Q: The target is bacterial aminodeoxychorismate/anthranilate synthase component 2: MKVLLVDAFDSFVYVIEHYYSALGVETQVVRVNEDPLTRYREWQPDLLVLGPGPGTPQEHGYFNLLKNIDSSQPVFGVCLGHQAIGEYFGWQLTHAPTVQHGKFSNISHDGKGVFSGLPNPMRVVRYHSLVLQCSDRSNEIYMSAYDTTENNVMALRHRDRPIEGVQFHPESIGTEDGLKIIQNSLKLVSMFKNPKLLSSY

The starting binder is a nanobody: QVQLVESGGGLVQVGGSLRLSCVVSGSTFSGFPIGWYRQAPGKRREMVADIFENGNTNYAGSVKGRFTISRDNAKKTSYLQMNNVKPEDTGVYYCRLAFFEGYWGQGTQVTVSS

Predicted starting complex, target first:
Amino acid sequence: MKVLLVDAFDSFVYVIEHYYSALGVETQVVRVNEDPLTRYREWQPDLLVLGPGPGTPQEHGYFNLLKNIDSSQPVFGVCLGHQAIGEYFGWQLTHAPTVQHGKFSNISHDGKGVFSGLPNPMRVVRYHSLVLQCSDRSNEIYMSAYDTTENNVMALRHRDRPIEGVQFHPESIGTEDGLKIIQNSLKLVSMFKNPKLLSSY
Amino acid sequence: QVQLVESGGGLVQVGGSLRLSCVVSGSTFSGFPIGWYRQAPGKRREMVADIFENGNTNYAGSVKGRFTISRDNAKKTSYLQMNNVKPEDTGVYYCRLAFFEGYWGQGTQVTVSS
């Protein structure tokens, strides 16, 4: 199992990397300015993780990366990466009603995908001033979790592709069962066969 | 314009049952969780239950095992079946789309009497 983490200049990516390494996963980190698309093509990871970062997804080239990966490629987005996936598939970024800097929220989730076997509601840590706004005209992705107080989108899932994202930080010590979120993200790989796993038999 | 209309409230005896309905009009219903909330006099509004498009549900501990939330996506309607009601269940019940602030219904009053 190979995981490529994209670093959008946020040290939290190395906490995420540590968790994947502790699960016995082979992991590489690539910064957004180190040509992540070439690294993706050369290394052929089983899972692509779009990491957190400051600013907007477009500033870090996340749209170009999403556009140029195989449509069957498993992807997991964290914070900025979640925002990138949502915006790429037709949702809009907007300002959160309240700026969150290390604050706890209780989320309700659908018990599937990355949320399989997790408590509901669950407590998470948030570090963001932007939040996705769902579009009633987009049918490719759907909301898999939300904050029950402010009604903000907290997670998304693609209906047909092995793609999920979370707005909160599963790597934060304050996020309840955050390690299980990271472990469950590996299940995205089992949803679709990775073409590079096929042998020339 | 999105509107949410709750109905089915009223007076109910302790241990009795009520079924609340929430009809959404003016926009899409599919793809969004819908939640039921309640507000007792002088108290903050609290979540009671919610349901996702895939049918997965969450309940507040105070109502788990007594209330059942459901949804009919074709009718853009959510239902809250309230069984074995208690005096603590008295309040105004609201439904809400898990989408934006401002998608509150007008509420329906539930009064539990002994």
């Amino acid at each position: 199992m190979k995981v490529l983490l994209v670093d959008a200049f946020d040290s939290f990516v190395y906490v995420i990397e540590h968790y994947y390494s502790a699960l016995g996963v082979e992991t590489q980190v690539v910064r957004v300015n180190e040509d992540p698309l070439t690294r993706y093509r050369e290394w052929q990871p089983d899972l692509l993780v779009l990491g957190p970062g400051p600013g907007t997804p477009q500033e870090h080239g996340y749209f170009n990366l999403l556009k140029n990966i195989d449509s069957s490629q498993p992807v997991f987005g964290v914070c900025l990466g979640h925002q990138a996936i949502g915006e790429y598939f037709g949702w809009q970024l907007t300002h959160a009603p309240t700026v969150q800097h290390g604050k706890f929220s209780n989320i309700s989730h659908d018990g599937k995908g990355v949320f399989s076997g997790l408590p509901n509601p669950m407590r998470v840590v948030r570090y963001h001033s932007l939040v996705l706004q769902c579009s009633d005209r987009s049918n490719e992705i759907y909301m898999s979790a939300y904050d029950t107080t402010e009604n903000n989108v907290m997670a998304l899932r693609h209906r047909d592709r092995p793609i999920e994202g979370v707005q909160f930080h599963p790597e934060s010590i304050g996020t309840e069962d955050g390690l299980k979120i990271i472990q469950n993200s590996l299940k995205l790989v089992s949803m679709f066969k990775n073409p590079k796993l096929l042998s020339s038999y | 314009q999105v509107q949410l209309v709750e109905s089915g409230g009223g007076l109910v005896q302790v241990g009795g049952s009520l079924r609340l309905s929430c009809v959404v009009s003016g926009s899409t219903f599919s793809g969004f969780p819908i939640g039921w909330y309640r507000q007792a006099p002088g108290k903050r509004r609290e979540m009671v239950a919610d349901i996702f498009e895939n049918g997965n549900t969450n309940y507040a501990g105070s109502v788990k095992g007594r209330f059942t939330i459901s949804r009919d996506n074709a009718k853009k309607t959510s239902y809250l079946q309230m069984n074995n009601v208690k005096p603590e269940d008295t309040g105004v019940y609201y439904c809400r789309l898990a989408f934006f602030e401002g998608y509150w219904g007008q509420g329906t009053q539930v009064t539990v009497s002994s």

Where do they meet?

A: On target strands around Ser108 and Tyr146, and loops bearing Asp110, Cys134 and Asn151. Numbering runs sequentially along each chain, not by an antibody scheme. All structures and binding outcomes here are computed, not measured.

Q: The first step is Glu53Lys in CDR2 with Phe99Leu in CDR3. Glu53 forms a salt bridge with target Arg159, and Phe99 rests on target Cys134. Would you keep the variant or drop it?

A: Drop it; predicted binding suffers. The binder repositions, with Lys53 hydrogen-bonding to the target's Glu150 backbone and Leu99 against target Tyr146. Placing a positive charge near Arg159 may contribute.

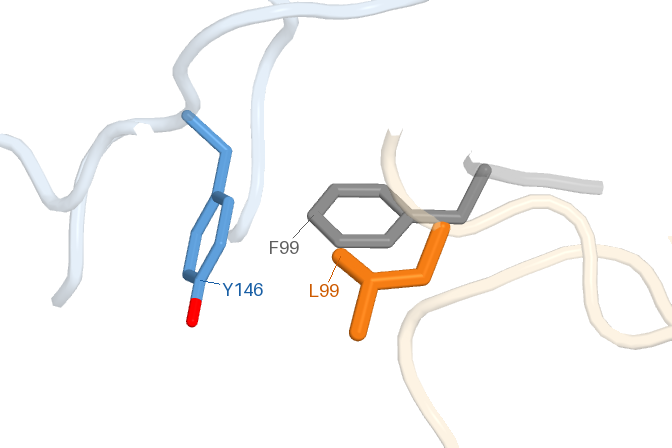
Phe99Leu by target Tyr146, the old binder overlaid on the new pose, with the old side chain gray, the new orange and the target blue. Throughout, dashed lines are the polar contacts of just the one model drawn; the text goes by what most predictions agree on, which may be fewer bonds.

Q: In CDR1, Gly31 grazes target Tyr142, Met143 and Arg159, while Pro33 lies on Met143 and Tyr146. Estimate whether Gly31Asp with Pro33Leu improves, impairs or maintains binding.

A: It likely impairs it greatly. No reliable pose emerges, so contacts cannot explain why, though proline's rigid ring may help shape the loop.

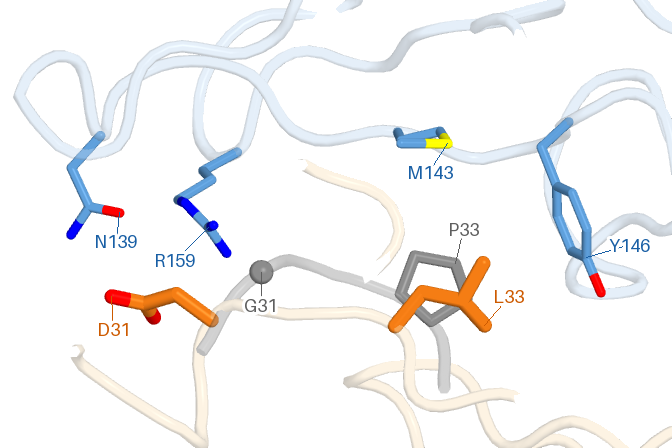
Pro33Leu and Gly31Asp with target Met143, Tyr146 and Arg159.

Q: CDR2's Phe52 covers target residues 108–110 and 144–146, and Asn58 touches target Asn120. CDR3's Arg96 and Phe100 contact target Asn151. Is combining Phe52Arg, Asn58Thr, Arg96Gln and Phe100Tyr worth it?

A: Probably not; binding is predicted to fall steeply, with no dependable placement. Replacing a broadly packed ring with a charge is one plausible cause among these edits.

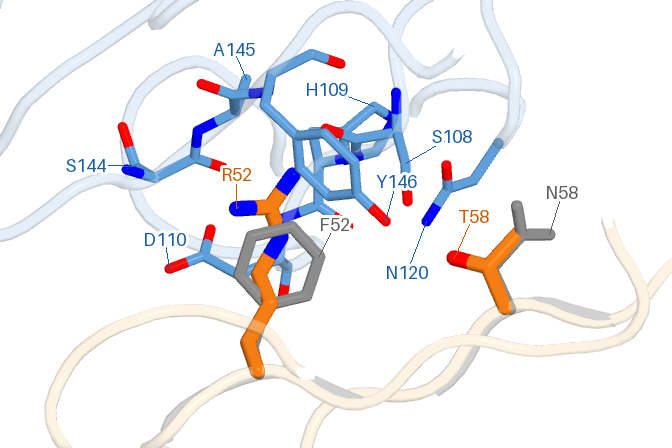
Phe52Arg and Asn58Thr overlaid on the earlier pose, with target Asp110, Asn120 and Tyr146.

Q: Binder Pro33 and Phe52 both lean on target Tyr146. What are Pro33Val and Phe52Leu likely to do to binding?

A: Likely diminish it sharply, leaving the pose uncertain. Both replacements are hydrophobic, which suggests that shape matters too, at one position or both.

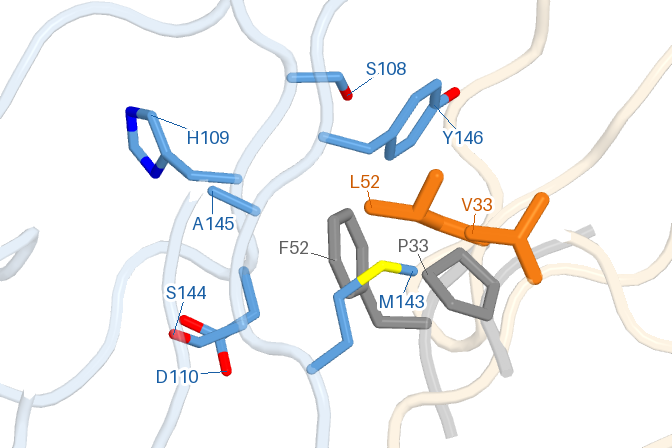
Phe52Leu and Pro33Val with target Asp110, Met143 and Tyr146.

Q: CDR1's Ser27 brushes target Asp136, while Phe52 spans the strands. Evaluate the effect of Ser27Glu with Phe52Glu on affinity.

A: Predicted affinity decreases greatly. In an altered pose, Glu27 has no lasting contact and Glu52 only skims target Gln133. A carboxylate probably cannot replace the ring's packing, especially beside the target's acidic Asp110.

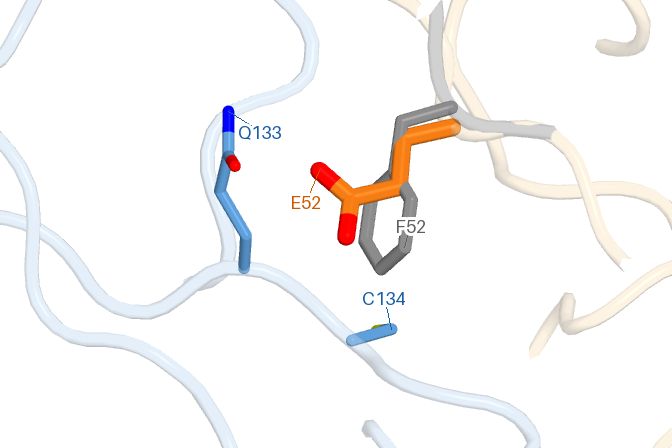
Phe52Glu with target Gln133 and Cys134, the old binder overlaid on the new pose.

Q: CDR2's Thr57 has no stable target contact, and Phe99 meets target Cys134. Is Thr57Ser with Phe99Ser likely to be harmful?

A: No, likely very beneficial, and this becomes the current lead. Ser99 forms a backbone-to-backbone hydrogen bond with target Asn151. Binder Thr28 gains a hydrogen bond to Asp136, while Asn58 leaves target Asn120. A smaller residue at 99 may let CDR3 settle against the target.

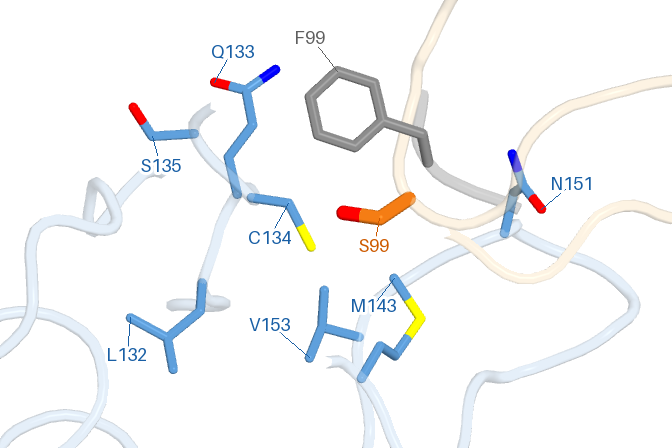
Phe99Ser with target Gln133, Cys134 and Asn151.

Q: Take Ser30Asn with Ser99Phe. CDR1's Ser30 has no consistent partner, and Ser99 has that backbone bond. Keep or drop?

A: Drop it; modelled binding suffers. Asn30 grazes target Arg159. Phe99 touches target Cys134 and Met143, its backbone still bonding to Asn151, but the backbone-to-backbone pairing and binder Thr28's hydrogen bond disappear. With the previous step, this points toward serine at 99, though neither isolates it.

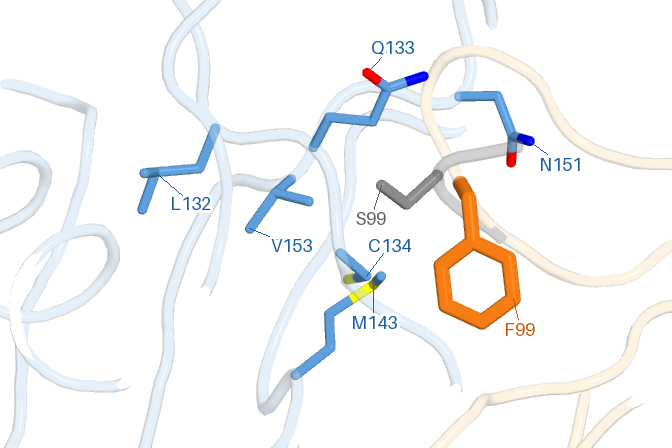
Ser99Phe with target Cys134, Met143 and Asn151.

Q: CDR1's Phe32 sits against target Cys134 and Asp136. Estimate the effect of Phe32Tyr together with Ser30Val, Phe52Val and Ser99Arg, at positions already described.

A: They likely impair binding severely. No trustworthy pose is available to assign blame, though shrinking 52 and enlarging 99 are both suspects.

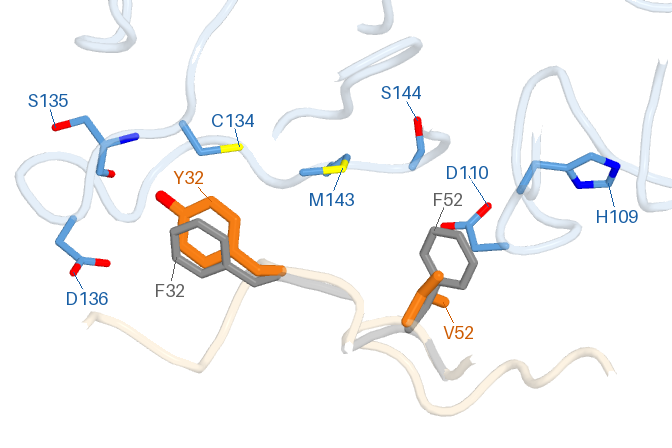
Phe52Val and Phe32Tyr overlaid on the earlier pose, with target Asp110, Cys134 and Asp136.

Q: Are Gly31Leu, Asn56Ala, Ser57Thr and Phe100Arg worth it? Gly31 hardly reaches the target and Ser57 lacks a steady partner. CDR2's Asn56 hydrogen-bonds to the target's Asp110 backbone, and Phe100's backbone to target Asn151.

A: Probably, yes. A gain is predicted, making this the current lead. Leu31 lies against target Ser135 and Asp136, and Ala56 still touches Asp110. Arg100 hydrogen-bonds to target Thr94 and the His95 backbone. Binder Asn54 and Arg96 gain bonds to Asp110 and the Thr149 backbone respectively, although some packing elsewhere is lost. The longer reach at 31 and 100 may help, but no edit earns credit alone.

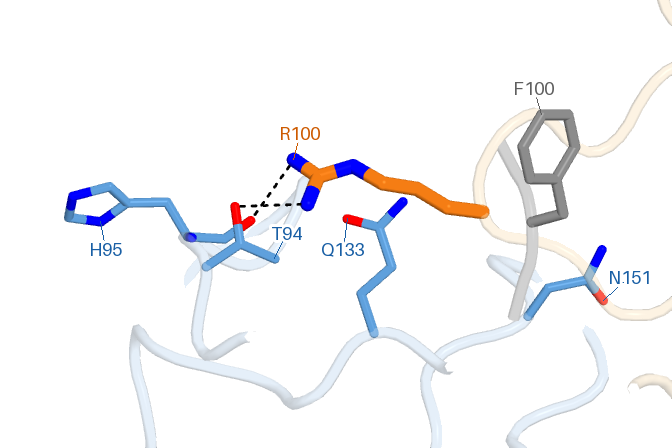
Phe100Arg with target Thr94, His95, Gln133 and Asn151.

Q: With Ser99 bonded to target Asn151, and Arg100 to Thr94 and His95, what are Ser99Tyr and Arg100Ile likely to do?

A: Likely diminish binding greatly. Tyr99 hydrogen-bonds to target Gln133 and touches Cys134, and both new residues bond to Asn151 through their backbones. The Thr94 and His95 contacts vanish. That loss, or bulk at 99, may outweigh the additions.

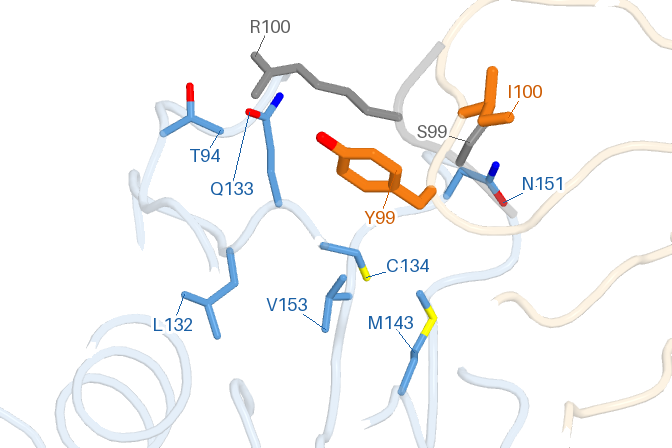
Ser99Tyr and Arg100Ile with target Thr94, Gln133, Cys134 and Asn151.

Q: CDR2's Asp50 hydrogen-bonds to target Ser108 and Tyr146, and CDR3's Ala98 abuts that tyrosine. Evaluate Asp50Leu with Ala98Arg.

A: Computed affinity decreases steeply, without a credible pose. Leucine's side chain cannot accept those hydrogen bonds, and arginine may crowd the tyrosine; either could be responsible.

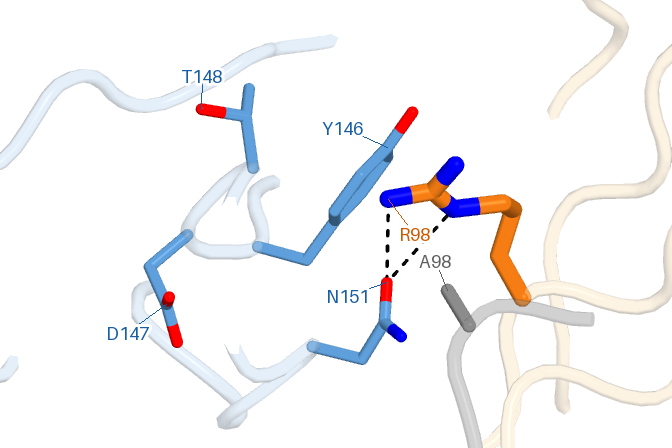
Ala98Arg with target Tyr146, Asp147, Thr148 and Asn151.

Q: Back to Ser99 and Arg100, which hold target Asn151, Thr94 and His95. Is Ser99Gly with Arg100Leu likely to be harmful?

A: No, likely neutral, so the current lead stays. Both backbones bond to target Asn151, and binder Asp50 and Arg96 regain packing while Arg100's contacts go. Arginine thus seems dispensable here, making tyrosine's bulk the stronger suspect in the Ser99Tyr step.

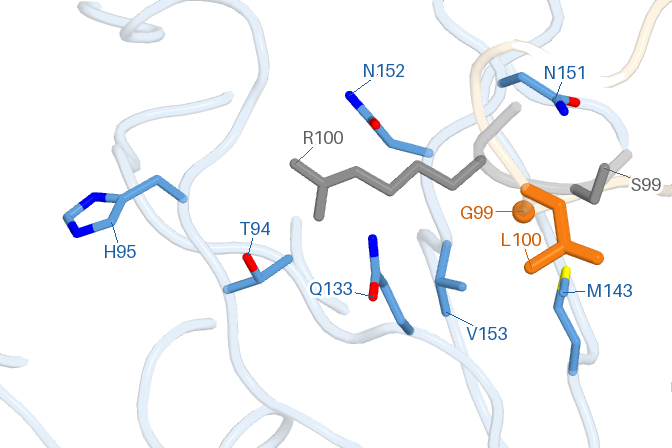
Arg100Leu and Ser99Gly with target Thr94, His95 and Asn151.

Q: Phe52 still spans the strands, and the backbone of CDR3's Leu97 bonds to target Asn151. Would you keep Phe52Leu with Leu97Gly?

A: Drop it; predicted binding suffers badly. Leu52 retains target His109 and Asp110 but loses Ser108 and residues 144–146. Gly97 keeps the backbone bond. Reduced packing probably hurts, and glycine may also loosen CDR3.

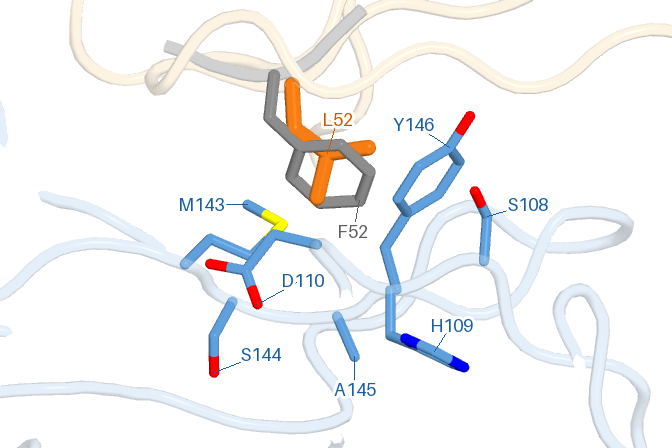
Phe52Leu with target Ser108, His109, Asp110 and Tyr146.

Q: CDR1's Thr28 now just brushes target Asp136, and Glu53 pairs with target Arg159. Estimate the effect of Thr28Ser with Glu53Thr.

A: It likely improves binding, and becomes the current lead. Ser28 still brushes Asp136, while Thr53 gives up the salt bridge and grazes target Tyr142. The contacts do not explain the gain.

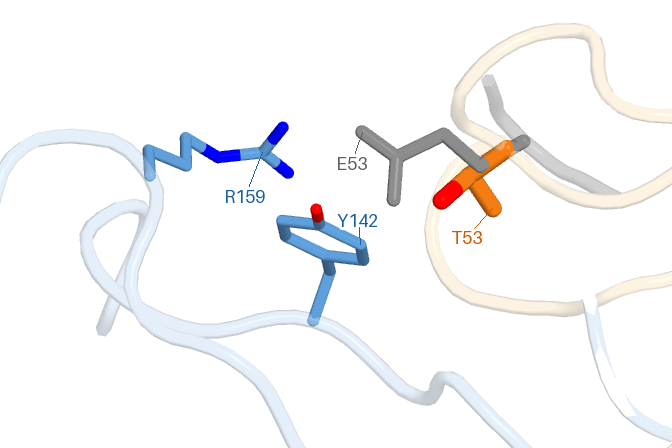
Glu53Thr with target Tyr142 and Arg159.

Q: Ser28 skims target Asp136, while CDR2's Asn54 hydrogen-bonds to target Asp110 and touches Tyr142. Is Ser28His with Asn54Asp worth it?

A: Not for binding; little change is expected, and the current lead stands. His28 hydrogen-bonds to Asp136. Asp54 forms salt bridges with target Lys112 and Arg157 but sits near the like-charged Asp110, so attraction and repulsion may cancel.

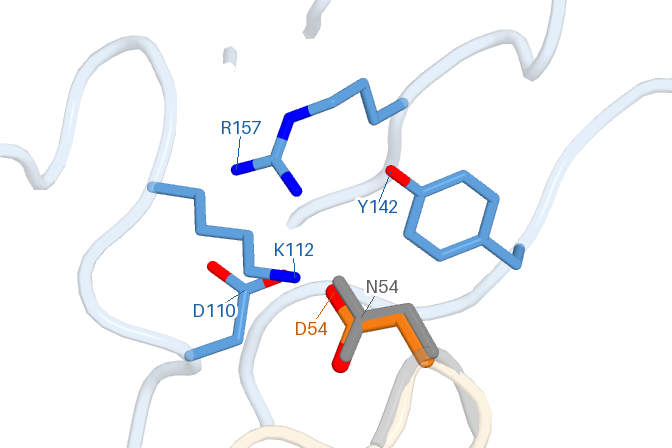
Asn54Asp with target Asp110, Lys112, Tyr142 and Arg157.

Q: Binder Asn58 now hydrogen-bonds to target Asn120 and the His109 backbone, beside Phe52's patch. What are Phe52Ile and Asn58Ala likely to do?

A: Likely diminish binding sharply. Ile52 reaches target His109, Asp110 and Tyr146 but misses the rest of the patch. Ala58 loses the hydrogen bonds, and binder Leu97 releases Asn151. Poorer packing and lost polar contacts may both contribute.

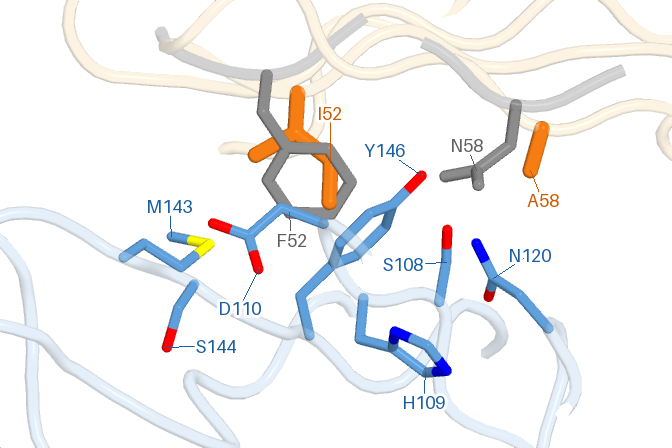
Phe52Ile and Asn58Ala with target His109, Asp110, Asn120 and Tyr146.

Q: Which design comes out best?

A: The one carrying Thr28Ser, Gly31Leu, Glu53Thr, Asn56Ala, Phe99Ser and Phe100Arg, with position 57 back to threonine. Its interface is confidently modelled, and it is predicted to bind far better than the start: QVQLVESGGGLVQVGGSLRLSCVVSGSSFSLFPIGWYRQAPGKRREMVADIFTNGATNYAGSVKGRFTISRDNAKKTSYLQMNNVKPEDTGVYYCRLASREGYWGQGTQVTVSS

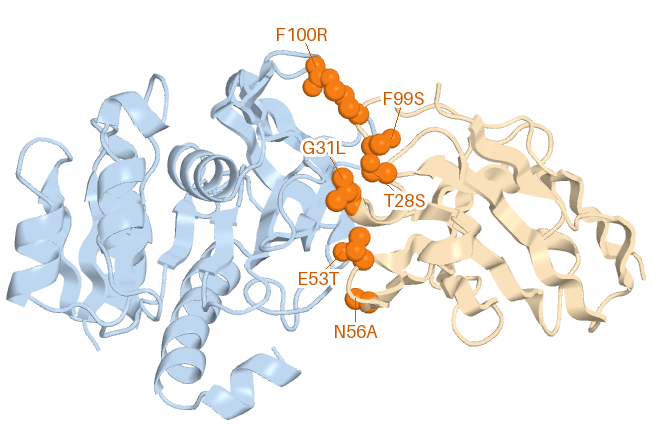
The final complex, target pale blue and binder pale orange, with side chains that differ from the start as orange spheres.

Q: What does this target want from a binder?

A: The predictions favor a flat aromatic ring, Phe52, across the target strands, with Asp50 hydrogen-bonding to target Ser108 and Tyr146, and compact Pro33 and Ala98 against that tyrosine. Around this core, the binder's hydrophobic Leu31 and Phe32 cover the target's 134–136 loop, while its Asn54 and Asn58 amides bond to Asp110 and Asn120. CDR3 holds target Asn151 through its backbone, apparently best with a small residue at 99. Position 100 looks more permissive, and 53 needs no salt bridge.

They argue against bulk at 99 and against replacing Phe52, where every charged or aliphatic substitute fares far worse, though always alongside other edits. Variants altering Pro33, or Asp50 with Ala98, also fare badly. Added contacts alone do not ensure better predicted binding.